Mutating a nanobody against a PemK-like protein

The target is a PemK-like protein from Schleiferilactobacillus harbinensis: METGDLCLFYVPYPEDSSGDGKTRPVAVLALSDGEHVLLYTVTTKYENKSATIKKQYAPIKQWQQAGLDHPSWIDVRGVLRVPRKLLEQRRVLWVGRLTAEDMTIWADYIRRRGKRA

The starting binder is a nanobody, numbered sequentially along its chain: QVQLVESGGGSVQAGGSLRLSCAASGSSISSYAMAWFRQAPGKGREGVAVISGSANYADAVKGRFTISQDNAKNTLYLQMNSLKPEDTAMYYCAANVLFIAVDGRFIVLEVDYWGQGTQVTVSS

Modelled complex:
């Protein structure tokens, strides 16, 4: 898994949830330590979000080319830091890869609004 | 914690060369993505080169600058050849750099540690 890859990953709901979660697309950002990655949540649920929340949702303009079934956004504040080995051990399903344009949009959103872990 | 001290800046005629050094202490630079930034008068700070296994360069310096590191000396280097007046800037060492490489370029997202900078002045 390299930066810009999309895969399906089990993402727990926020910590106040009773351990429930769901499998959803995530965008991978590989960290320079070679040991960890950041996983940014990908969602189709955009239209009903507040204007403030929409500002942290980076659009995936070429979502079909990236291997997604629907118009999708990257939540640049919905991030998990996980060991790289976890992705390999779980044999997570590879969905596709962001285009260069969408990686640039994603980077710009992280810079302005995002978290890195 | 890491502390970064740059050296090797100075004045040089266009076409000349300089080698910048960044001595790190407190942690091994082998654990980080390391970078050089620069800031010209009246301009924002911009990334010049980043190294994390492989090296990536800003378009303006490709083919002229080389980033390298010596892990045994815990030192980052920037070899600057064929210097131009537009290379005049304060140059900063950066450690623990988060970046995205795309289309032969890189986009810096965050920097944890900065040096104080070293001035490079290139006269025509």
């Amino acid at each position: 898994m390299e930066t810009g890859d999309l895969c399906l990953f089990y993402v727990p709901y926020p910590e106040d949830s009773s351990g429930d979660g769901k499998t959803r697309p995530v965008a991978v950002l590989a960290l320079s330590d070679g040991e960890h990655v950041l996983l940014y949540t990908v969602t189709t649920k955009y239209e009903n979000k507040s204007a403030t929340i929409k500002k942290q949702y980076a659009p995936i303009k070429q979502w079909q080319q990236a291997g997604l079934d629907h118009p999708s956004w990257i939540d640049v504040r919905g991030v998990l830091r996980v060991p790289r080995k976890l992705l390999e051990q779980r044999r997570v399903l590879w969905v596709g890869r962001l285009t260069a344009e969408d990686m640039t949009i994603w980077a710009d959103y992280i810079r302005r609004r995002g978290k890195r872990a | 914690q890491v502390q970064l001290v740059e050296s090797g800046g100075g004045s040089v005629q266009a076409g000349g060369s300089l080698r910048l050094s960044c001595a790190a202490s407190g942690s091994s630079i082998s654990s980080y993505a390391m970078a050089w930034f620069r800031q010209a008068p009246g301009k924002g700070r911009e990334g010049v080169a980043v190294i994390s296994g492989s090296a990536n360069y800003a378009d303006a310096v490709k083919g002229r600058f080389t980033i390298s590191q010596d892990n045994a000396k815990n030192t980052l280097y920037l070899q600057m050849n064929s210097l131009k007046p537009e290379d005049t800037a304060m140059y900063y060492c950066a450690a623990n750099v988060l970046f995205i490489a795309v289309d032969g370029r890189f986009i810096v997202l965050e920097v944890d540690y900065w040096g104080q900078g070293t001035q490079v002045t290139v006269s025509s």

All structures and effects on binding here come from prediction, not from laboratory measurement.

1. Binder Val102, in CDR3, rests against the target's helical Ala100 and Met103. Does p.Val102Ala hurt or help binding? It is predicted to hurt. No reliable pose emerges, perhaps because alanine is too short to cover this nonpolar patch. The starting design remains the running best.

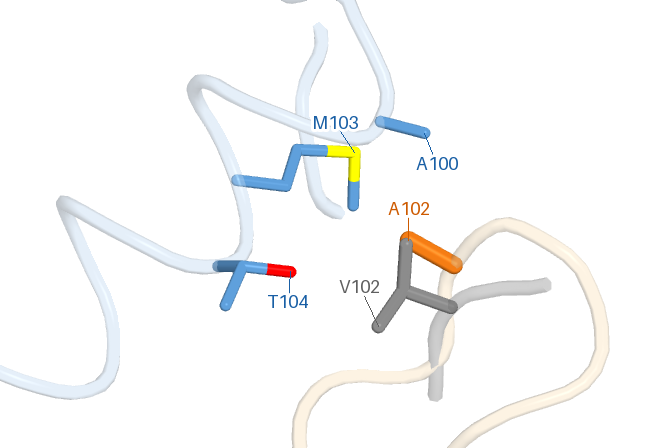
Here p.Val102Ala is shown with target Ala100, Met103 and Thr104; in close-ups the old side chain is gray, the new one orange and the target blue. Only one of the repeated predictions is pictured each time, with dashes for its possible hydrogen bonds; the text counts only contacts that most of the models share.

2. Binder Ser52 (CDR2) grazes target Ser32, while in CDR3 Leu98 meets target Arg116 and Phe99 brushes target Leu29. How do p.Ser52Thr, p.Leu98Phe and p.Phe99Tyr together affect recognition? Predicted recognition suffers, and the binder's placement becomes uncertain. Each side chain grows, but no single one can be blamed.

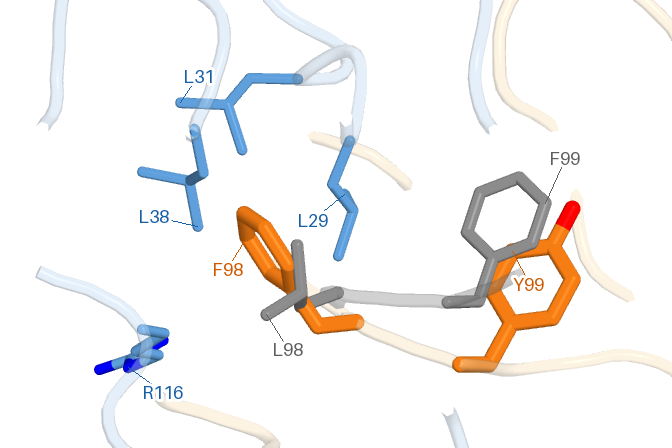
The p.Leu98Phe and p.Phe99Tyr mutations, overlaid on the earlier pose, with target Leu29, Leu31, Leu38 and Arg116.

3. Binder Glu110, in CDR3, lies against Arg116 in a target loop. Where should p.Glu110Gln rank against the running best? Below it in predicted binding, with no dependable pose. Glutamine keeps the shape but drops the charge, which may matter while this position touches the arginine.

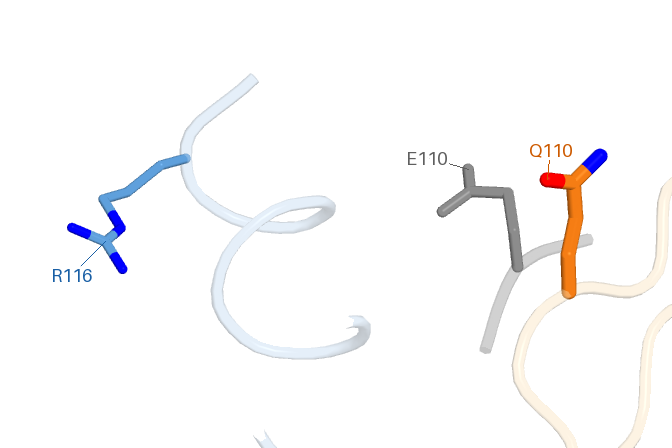
The p.Glu110Gln mutation with target Arg116.

4. Return to binder Val102 and its target partners, Ala100 and Met103. Does p.Val102Arg help or hurt? It hurts in the prediction, leaving the pose unresolved. With alanine also unfavorable, the patch seems to prefer a medium-sized nonpolar side chain.

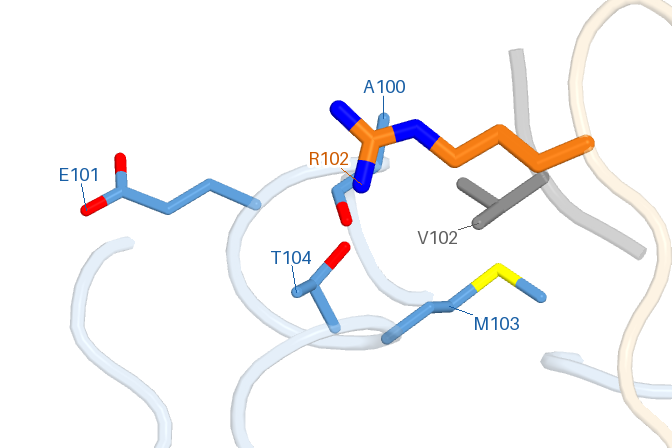
The p.Val102Arg mutation, overlaid on the earlier pose, with target Ala100, Glu101, Met103 and Thr104.

5. In CDR3, Asp103 skims target Ala100, Val108 makes a backbone hydrogen bond to target Arg111, and Glu110 touches target Arg116. What do p.Asp103Val, p.Val108Asp and p.Glu110Asp do to recognition? Modelled recognition declines, and no convincing complex forms. Moving and shortening acidic side chains may disturb the loop, but the effects cannot be separated.

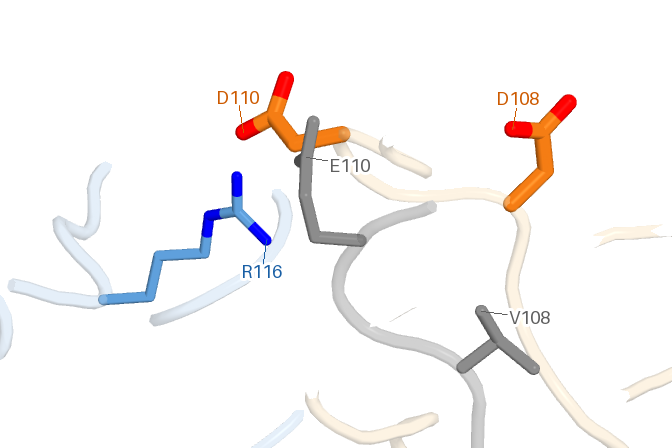
The p.Glu110Asp and p.Val108Asp mutations, overlaid on the earlier pose, with target Arg116.

6. Binder Ile100, in CDR3, nestles among target Thr3, Leu29, Trp106 and Ala107. How should p.Ile100Met rank? Above the running best in predicted binding, so it is carried forward. Methionine trades target Leu29 for Met103 and keeps the other partners, while binder Leu98 and Glu110 leave target Arg116. A flexible, unbranched side chain probably follows the helix surface better.

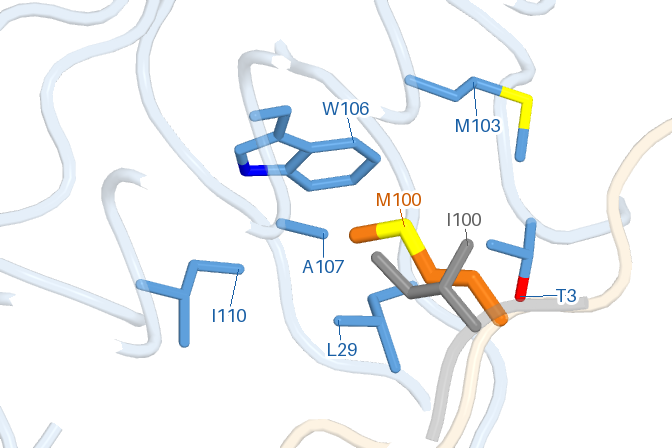
The p.Ile100Met mutation with target Thr3, Leu29, Met103, Trp106, Ala107 and Ile110.

7. Binder Ile107, in CDR3, sits against the target's helical Thr104 and Ala107. Does p.Ile107Phe hurt or help? It is predicted to hurt badly, and no trustworthy pose remains. A rigid ring may be too bulky this close to the helix.

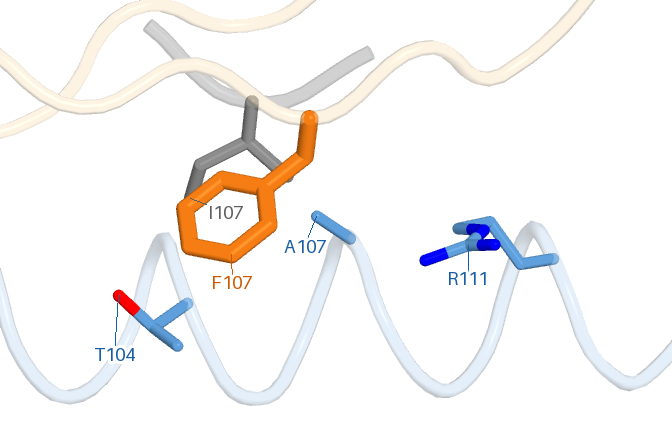
The p.Ile107Phe mutation with target Thr104, Ala107 and Arg111.

8. Binder Val108 holds target Arg111 through a backbone hydrogen bond. How does p.Val108Asp alone affect recognition? Predicted recognition improves, making this the running best. Aspartate keeps the bond and adds a salt bridge to the same arginine, the likely source of the gain. Binder Phe99 also settles against target Ser32, while binder Met100 and Ile107 release target Thr3 and Thr104, respectively. Design 5 included this mutation, so a group's result can hide a useful member.

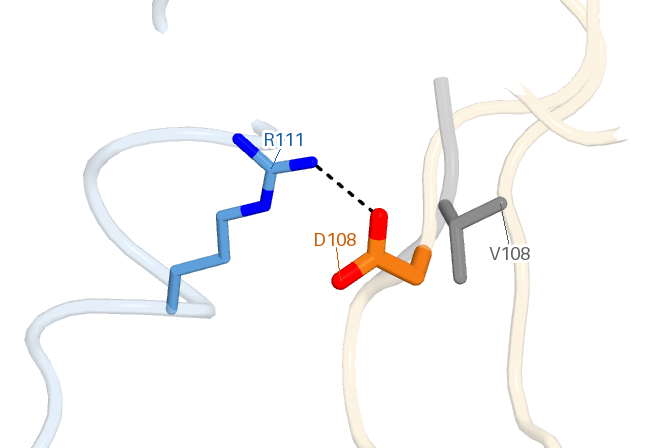
The p.Val108Asp mutation with target Arg111.

9. Binder Glu110 now has no lasting contact with the target. Where does p.Glu110Gln rank this time? About level in predicted binding, and the running best stays. Glutamine finds no steady partner either. Unlike in design 3, the position is away from target Arg116, which may be why its charge matters little.

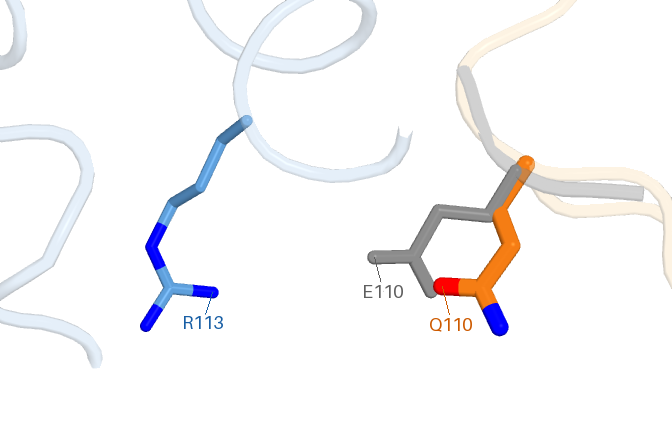
The p.Glu110Gln mutation with target Arg113.

10. Binder Leu98 now leans on the target's strand residues Leu29 and Leu38. Does p.Leu98Phe alone help or hurt? The prediction says it hurts. The ring keeps both partners and reaches target Leu31, but binder Leu109 loses target Leu29. In this version of the loop, the added bulk may displace a neighbor.

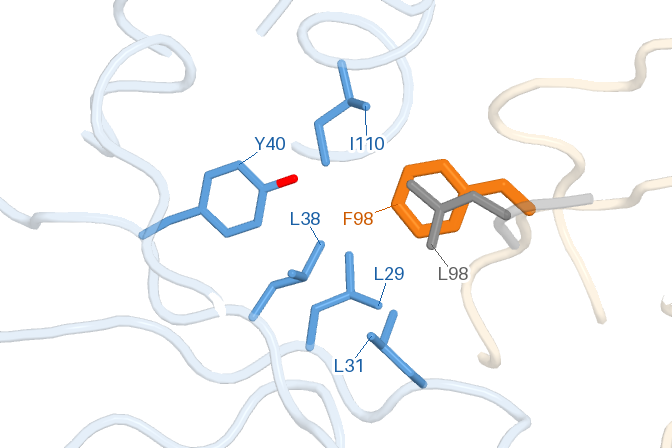
The p.Leu98Phe mutation with target Leu29, Leu31, Leu38, Tyr40 and Ile110.

11. Binder Phe99 touches target Ser32, binder Met100 contacts target Leu29, Met103, Trp106 and Ala107, and binder Ile107 meets target Ala107. What happens to recognition with p.Phe99Tyr, p.Met100Gln and p.Ile107Val? It falls sharply in the prediction, with no credible pose. Polar glutamine in a greasy site is a plausible cause, though the added hydroxyl or the smaller valine could contribute.

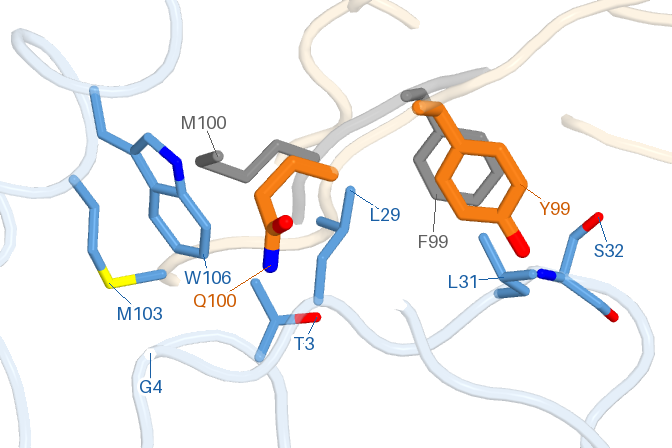
The p.Met100Gln and p.Phe99Tyr mutations, overlaid on the earlier pose, with target Thr3, Gly4, Leu29, Leu31, Ser32, Met103 and Trp106.

12. Binder Ala101, in CDR3, only brushes target Thr3 and Met103. How should p.Ala101Arg rank? Below the running best in computed binding. Arginine makes the same faint contacts, while binder Met100 and Leu109 both lose target Leu29. The cost may be indirect, through a shift in the loop.

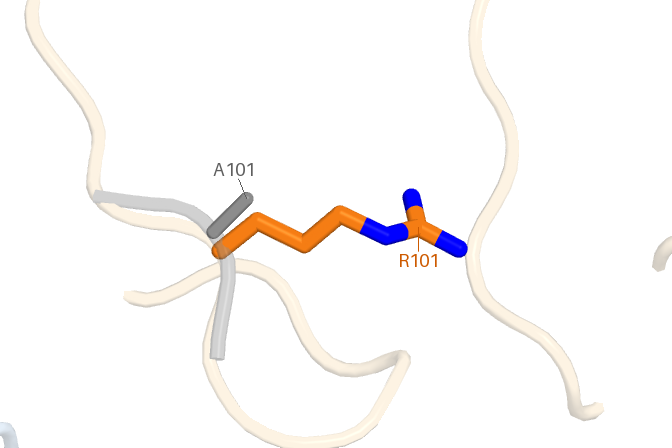
The p.Ala101Arg mutation, with no target residue near enough to draw.

13. Binder Ser52 makes only glancing contact with target Ser32. Does p.Ser52Tyr hurt or help? It is expected to hurt. Tyrosine makes fuller contact with the target's loop residues Ser32 and Asp33, so the contacts alone do not explain the decline.

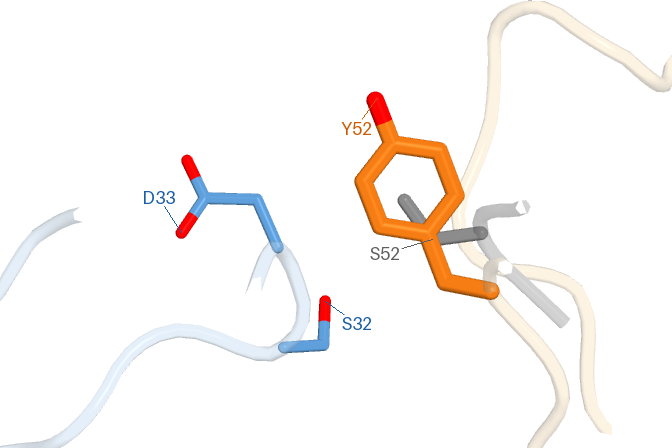
The p.Ser52Tyr mutation with target Ser32 and Asp33.

14. Binder Leu98 touches target Leu29 and Leu38, Ala101 grazes target Thr3 and Met103, and Glu110 has no steady partner. How do p.Leu98Phe, p.Ala101Glu and p.Glu110Gly together affect recognition? Predicted recognition improves, and all three enter the running best. Phe98 keeps both leucines and adds target Ile110 and Arg116. Glu101 stays peripheral, and Gly110 skims target Arg116. Binder Val97 gains a backbone hydrogen bond to that arginine, while binder Asp108 loses its salt bridge. Since phenylalanine alone was unfavorable, its companions seem to matter: glycine may make room for a rearrangement, though no design isolates this.

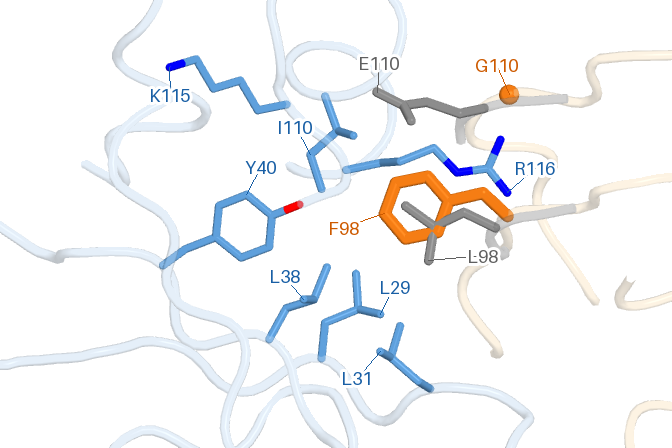
The p.Leu98Phe and p.Glu110Gly mutations with target Leu29, Leu31, Leu38, Tyr40, Ile110, Lys115 and Arg116.

15. Binder Val97, in CDR3, has that backbone hydrogen bond to target Arg116. Where should p.Val97Tyr rank? Far below the running best in predicted binding, with no settled pose. Even a backbone contact depends on side-chain fit, and the large ring may push the loop out of position.

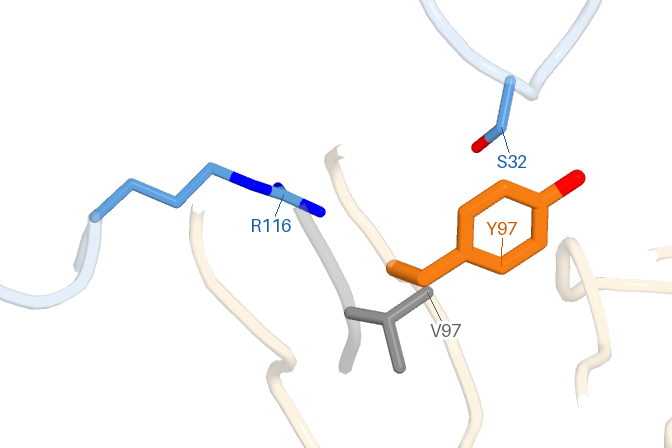
The p.Val97Tyr mutation with target Ser32 and Arg116.

16. Binder Phe98 lies among target Leu29, Leu38, Ile110 and Arg116. Does p.Phe98Asp help or hurt? It is predicted to hurt greatly. Aspartate forms a salt bridge with target Arg116, binder Asp108 regains its bridge to target Arg111, and binder Met100 touches target Thr3 again. However, the ring's nonpolar contacts and binder Val97's hydrogen bond disappear, and the charge pairs apparently cannot replace them.

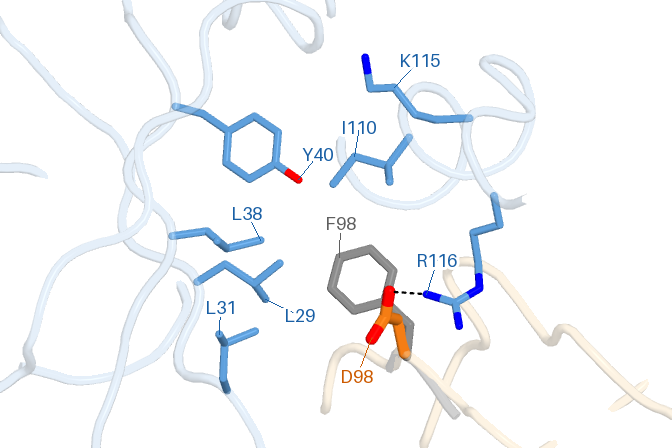
The p.Phe98Asp mutation with target Leu29, Leu31, Leu38, Tyr40, Ile110, Lys115 and Arg116.

The best overall is design 14, carrying p.Leu98Phe, p.Ile100Met, p.Ala101Glu, p.Val108Asp and p.Glu110Gly. Its interface is confidently modelled, and its predicted binding is far better than the starting design's.

Its sequence is: QVQLVESGGGSVQAGGSLRLSCAASGSSISSYAMAWFRQAPGKGREGVAVISGSANYADAVKGRFTISQDNAKNTLYLQMNSLKPEDTAMYYCAANVFFMEVDGRFIDLGVDYWGQGTQVTVSS

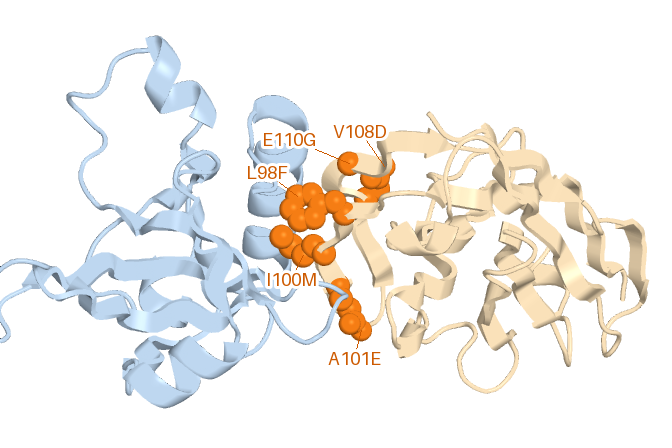
The whole final complex, with the target pale blue, the binder pale orange and the side chains that differ from the start as orange spheres.

The predictions favor a binder whose CDR3 covers the target's helix and neighboring strand residues with nonpolar side chains. Along the helix, they favor flexible Met100 against target Met103, Trp106 and Ala107, medium-sized Val102 against target Ala100 and Met103, and aliphatic Ile107 against target Ala107. Binder Leu109, never varied, covers target Ala107 and Ile110, and binder Phe99 meets target Ser32. Binder position 98 needs a hydrophobic side chain for target Leu29 and Leu38, with phenylalanine favored only alongside Glu101 and Gly110.

The target's arginines offer backbone hydrogen bonds: Arg116 to the binder's compact Val97, and Arg111 to binder position 108, where aspartate is favored although its salt bridge does not persist.

The predictions disfavor aromatic bulk at binder positions 52, 97 and 107, arginine at 101 or 102, alanine at 102 and, less certainly, glutamine at 100. They also strongly disfavor giving up the nonpolar contacts at position 98 for a salt bridge.